Client: My target is a DUF7344 domain-containing protein from Halovivax, possibly just one domain of it: MPETVVDGDGSTVWRLLGEPRRHHVLRHLDDTGETTTADLSRAITEYCDGDDEQVRLALRHVDVPKLADADVLEYDPERDRIEPTPRVETLCAVLDAVDERLE

My starting antibody Fv, numbered sequentially along each chain, is: VH: EVQLQESGPGLAKPSQTLSLTCSVTGSSITSGFWNWIRKFPGNKLEYMGYISSSGSTNYNPSLKSQISITRDTSKNHYYLQLNSVTTEDTATYYCARVGRLGKILDVWGTGTTVTVSS VL: DIVLTQSPASLPVSLGQRATISCRASKSLSSDHSLPMHWYQQKPGQPPKPLIYLASILASGVPARFSGSGSGTDFTLNIHPVEEEDAATYYCQHLYNRVYTFGGGTKLEIK

Where does it sit?

Consultant: On a largely helical, acidic surface that includes target D30, D31 and the stretch from P86 to E100. The heavy chain (HC) meets D30 and D31, while the light chain (LC) lies along P86, R87 and E89. All structures and outcomes here are computed predictions, untested by experiment.

Client: Taking that as the template, is the LC S31D mutant predicted to bind more strongly?

Consultant: Yes, it appears to, and it becomes the template. The CDR-L1 serine only grazes target D7, and the aspartate has no steady contact. Elsewhere, LC H33 gains a hydrogen bond to target D71 and HC R100 a salt bridge to target D99, while HC K103 leaves target A93. The benefit seems indirect.

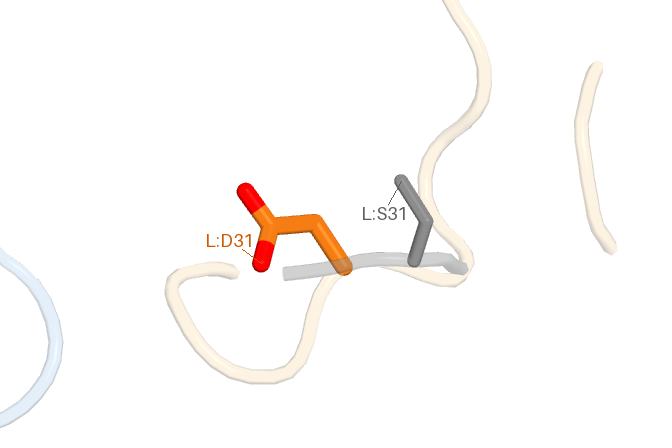
LC S31D, with no target residue near enough to draw; close-ups show old side chains gray, new ones orange and target residues blue. The close-ups each come from a single predicted structure, whose polar contacts are dashed; the text follows the consensus of the predictions, so the two can differ.

Client: Is HC K103V/LC Y96F a help, a hindrance or neither?

Consultant: A large predicted hindrance. In CDR-H3, K103 forms a salt bridge with target D30 and rests against E89; in CDR-L3, Y96 lies on target P86. The mutant has no reliable pose. Valine's lack of charge is a plausible cause, but the missing tyrosine hydroxyl could matter too.

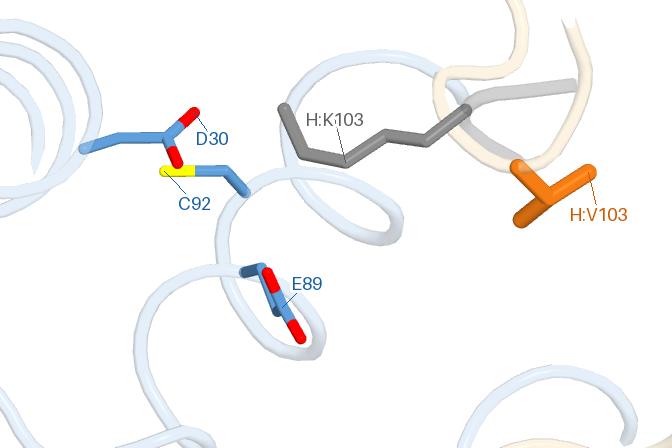
HC K103V laid onto the template's pose, with target D30, E89 and C92.

Client: If LC L35W/L95Y were the only difference from the template, would binding stay the same?

Consultant: No, predicted binding would fall sharply. L35 in CDR-L1 nestles against target T90 and A93, and L95 in CDR-L3 against target E89. With the aromatics, the antibody cannot be placed confidently. Either ring may be too bulky.

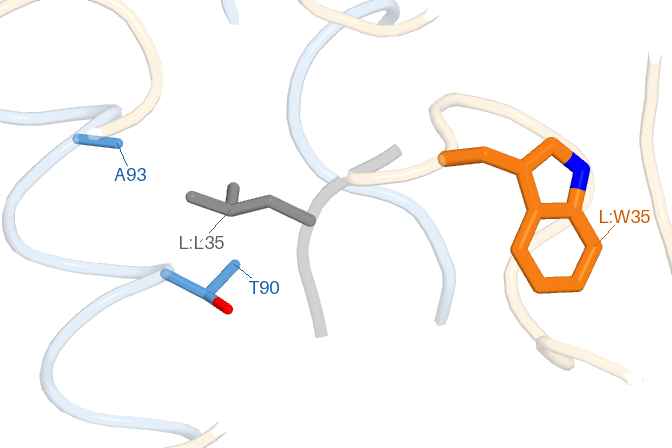
LC L35W laid onto the template's pose, with target T90 and A93.

Client: Does LC H33P give the target a stronger partner?

Consultant: No, a weaker one is predicted. This CDR-L1 histidine hydrogen-bonds to target D71 and touches P86 and R87. Proline cannot donate that bond and restricts the backbone, which may explain why the pose becomes uncertain.

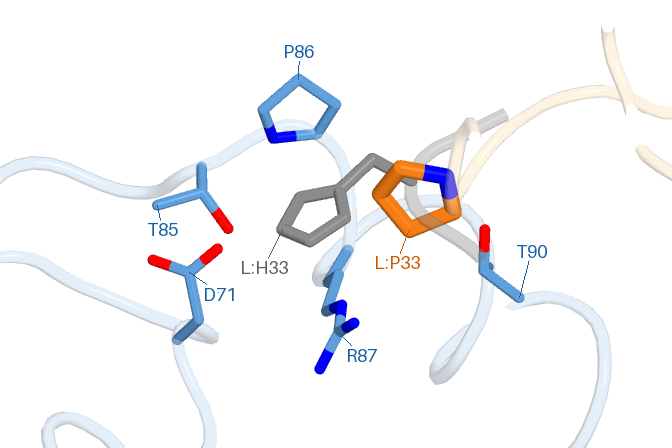
LC H33P, with target D71, P86, R87 and T90.

Client: What's the verdict on HC N58S/L105M?

Consultant: Favourable: predicted binding improves greatly, and this is the new template. Neither position, in CDR-H2 and CDR-H3 respectively, has steady target contact before or after. However, the backbones of HC L101 and G102 now hydrogen-bond to target D96, and HC R100 gives up its salt bridges with target D96 and D99 to lie against R27. I infer that CDR-H3 settles into a better fit, though I cannot credit either substitution alone.

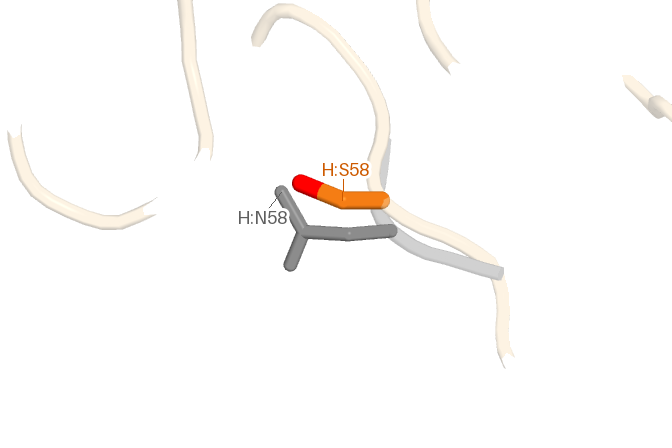
HC N58S, with no target residue close enough to be drawn.

Client: Tag LC P36Y/L54M as better, worse or tie.

Consultant: Worse, by a wide predicted margin. P36 in CDR-L1 sits against target T90, and L54 in CDR-L2 against target A93. No dependable pose emerges for the mutant. Longer side chains may crowd this helix face, and replacing proline could also reshape its loop.

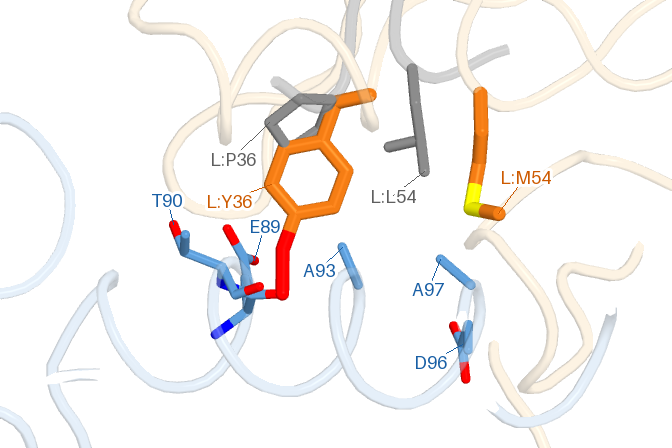
LC P36Y/L54M, with target E89, T90, A93, D96 and A97.

Client: Is HC S53G predicted to bind more strongly?

Consultant: No, it appears to bind far more weakly. This CDR-H2 serine hydrogen-bonds to target D31 through both backbone and side chain. Glycine removes the hydroxyl and adds flexibility, probably loosening the grip on that aspartate, and the placement becomes doubtful.

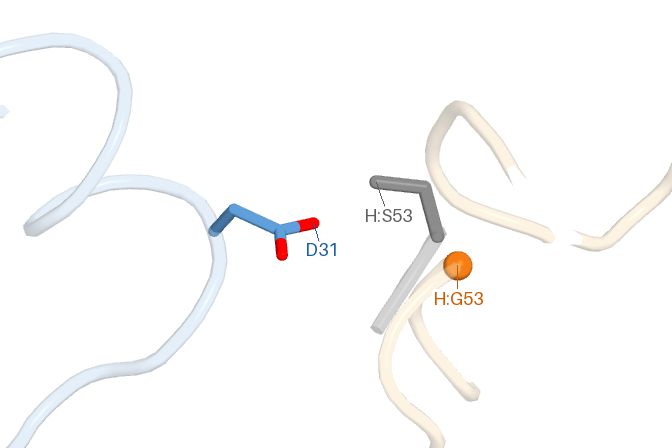
HC S53G laid onto the template's pose, with target D31.

Client: Would HC G102L/LC D32A help, hinder or do neither?

Consultant: Hinder, heavily, in the predictions. HC L102 touches target A97, but both it and HC L101 lose the backbone hydrogen bonds to target D96. In CDR-L1, alanine still touches target R87 but lacks the aspartate's salt bridge to it and its backbone bond to T90. Escaping the like charge of target D7 and gaining a bond from LC R98 to the target D30 backbone apparently cannot compensate.

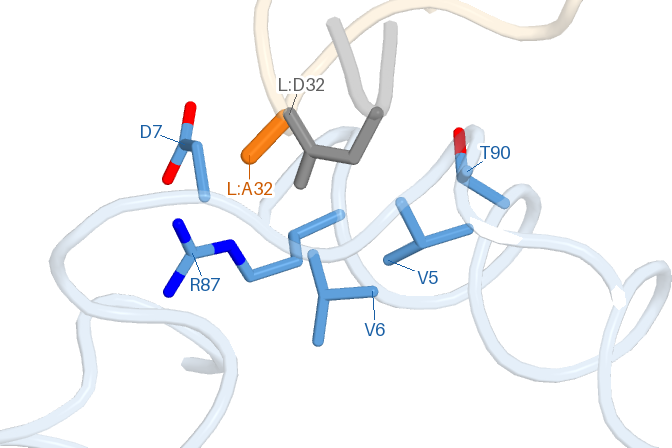
LC D32A, with target V5, D7, R87 and T90.

Client: With HC K103Y as the only difference, would binding stay the same?

Consultant: No, it is expected to drop steeply. Here the lysine pairs with target D30 and runs along E89 and A93. Tyrosine is bulky and uncharged, and yields no trustworthy pose. This substitution stands alone, so the position itself matters, probably for its charge and slender reach.

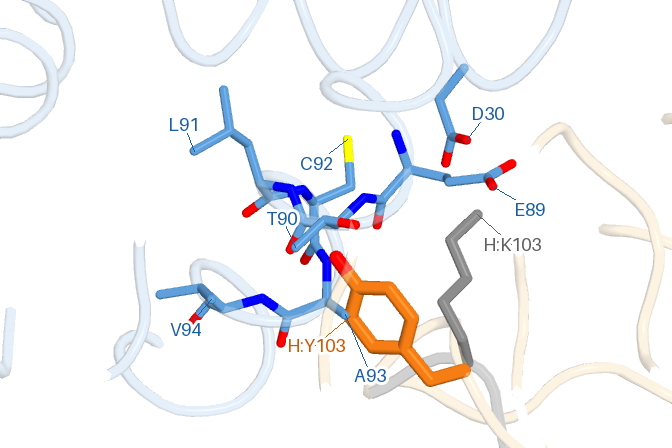
HC K103Y laid onto the template's pose, with target D30, E89, C92 and A93.

Client: Could you check whether LC L95I/Y96W makes a stronger partner?

Consultant: It makes a much weaker one, as modelled. Isoleucine touches target E89 just as leucine does, and tryptophan covers target P86 just as tyrosine does. The contacts don't explain the loss.

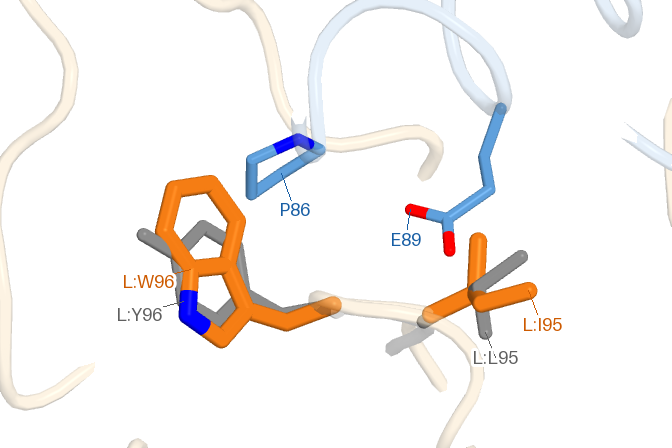
LC L95I/Y96W, with target P86 and E89.

Client: And the verdict on LC Y96N?

Consultant: Unfavourable, with much weaker predicted binding. Asparagine gives up the ring's contact with target P86 and merely brushes R87. The pose shifts, and CDR-H3 loses its backbone bonds to target D96 and its contact with R27. Tyrosine's particular fit against the proline may help position the whole antibody.

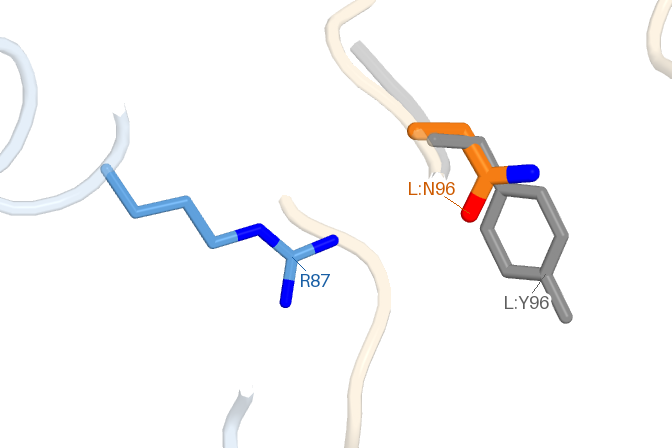
LC Y96N beside target R87, with the template laid onto the new pose.

Client: Better, worse or tie for HC K103T/LC S30P?

Consultant: Far worse, by prediction, and without a credible pose. LC S30 in CDR-L1 has no steady target contact, though proline could distort the loop. Threonine, like valine and tyrosine at HC 103, cannot form the salt bridge with target D30, so lost charge fits every replacement there.

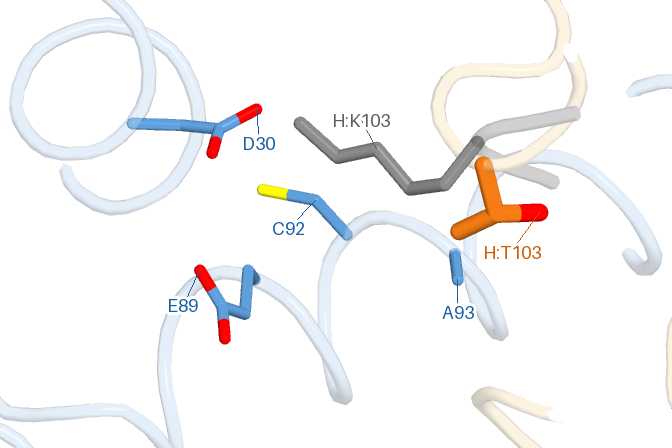
HC K103T laid onto the template's pose, with target D30, E89, C92 and A93.

Client: Is HC S52Y/LC H33A predicted to bind more strongly?

Consultant: No, far more weakly. HC S52 in CDR-H2 hydrogen-bonds to both the side chain and backbone of target D31, while LC H33 now only skims target P86, R87 and T90. The mutant's position is unresolved. I suspect tyrosine cannot fit where serine does, but the alanine may contribute.

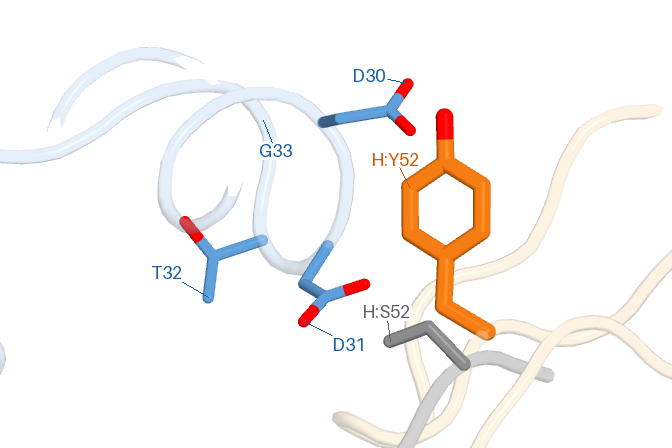
HC S52Y, with target D30, D31, T32 and G33.

Client: Is HC S52G/LC L54F a help, a hindrance or neither?

Consultant: A major hindrance to computed binding. Glycine loses serine's hold on target D31. The antibody adopts a different pose, with phenylalanine against target V13, T90, L91 and V94 instead of leucine against A93. The new hydrophobic contacts don't appear to repay what is lost, whichever substitution drives the move.

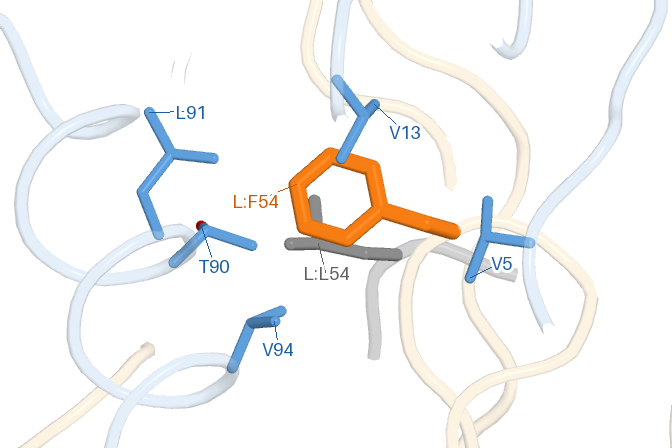
LC L54F with target V13, T90, L91 and V94, the template laid onto the new pose.

Client: Would binding stay the same with HC S54W/LC Y96D?

Consultant: No, modelled binding would decrease greatly, with no convincing pose. HC S54 is another CDR-H2 serine bonded to target D31, and tryptophan replaces its hydroxyl with bulk. Aspartate at LC 96 removes the ring from target P86 and adds negative charge facing an acidic surface. Either could be responsible.

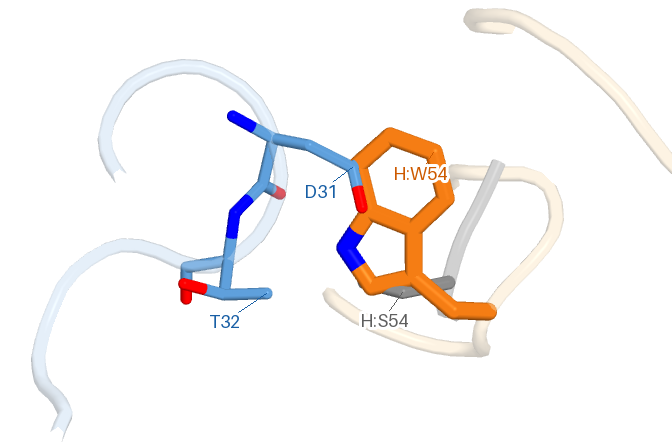
HC S54W laid onto the template's pose, with target D31 and T32.

Client: Does HC G102L on its own give a stronger partner?

Consultant: No, a far weaker one is expected, and its pose is uncertain. Glycine's backbone bonds to target D96, and a side chain probably obstructs that approach or alters the turn. So this substitution is damaging even without LC D32A, whose own effect remains unknown.

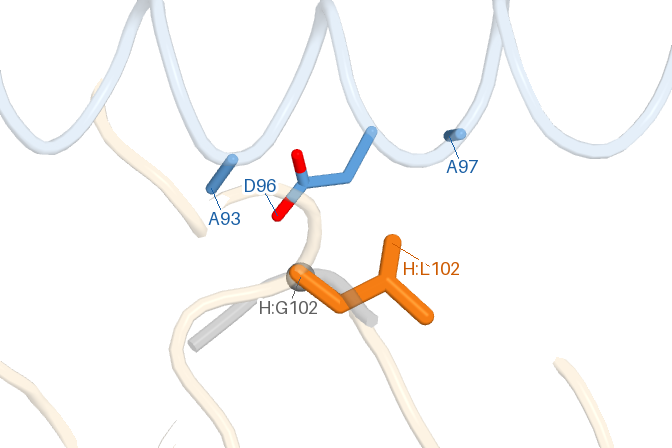
HC G102L laid onto the template's pose, with target A93, D96 and A97.

Client: What's the verdict on LC L95F?

Consultant: Strongly unfavourable for predicted binding. Leucine rests against target E89, whereas phenylalanine gives no settled pose. Alongside the mutants carrying tyrosine and isoleucine, this suggests that leucine's shape matters beyond its hydrophobicity.

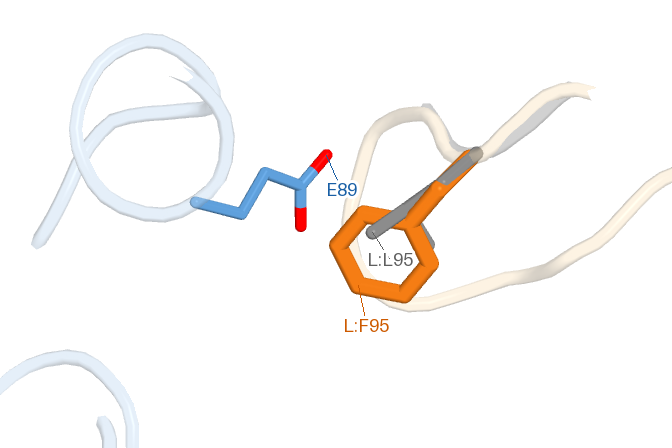
LC L95F laid onto the template's pose, with target E89.

Client: Which design is best overall?

Consultant: The template carrying LC S31D and HC N58S/L105M, which has a confidently modelled interface and is predicted to bind far better than the start: VH: EVQLQESGPGLAKPSQTLSLTCSVTGSSITSGFWNWIRKFPGNKLEYMGYISSSGSTSYNPSLKSQISITRDTSKNHYYLQLNSVTTEDTATYYCARVGRLGKIMDVWGTGTTVTVSS VL: DIVLTQSPASLPVSLGQRATISCRASKSLSDDHSLPMHWYQQKPGQPPKPLIYLASILASGVPARFSGSGSGTDFTLNIHPVEEEDAATYYCQHLYNRVYTFGGGTKLEIK

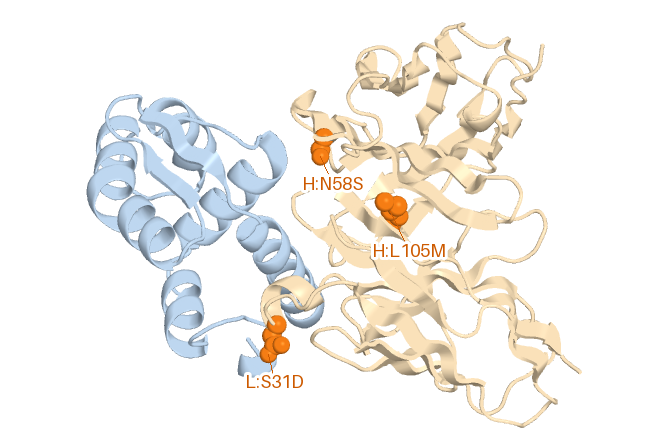
The final complex, with the target pale blue, the binder pale orange and side chains that differ from the start as orange spheres.

Client: So what does this target want from a binder?

Consultant: The predictions favour hydrogen-bond donors and a positive charge at its aspartates: small serines at HC 52, 53 and 54 around target D31, lysine at HC 103 for target D30, and glycine at HC 102, letting the backbone approach target D96.

On the light chain, they favour tyrosine at LC 96 over target P86 and leucine at LC 95 against E89, which the backbones of LC N97 and R98 also hold. LC D32 pairs with target R87, and LC L35, P36 and L54 cover target T90 and A93, although these four are changed only in combinations.

They disfavour extra bulk at these close contacts, stripping the serine hydroxyls or the lysine's charge, and proline at LC 33. The predicted gains come from positions with little or no direct contact, apparently by adjusting how the neighbouring loops meet the target.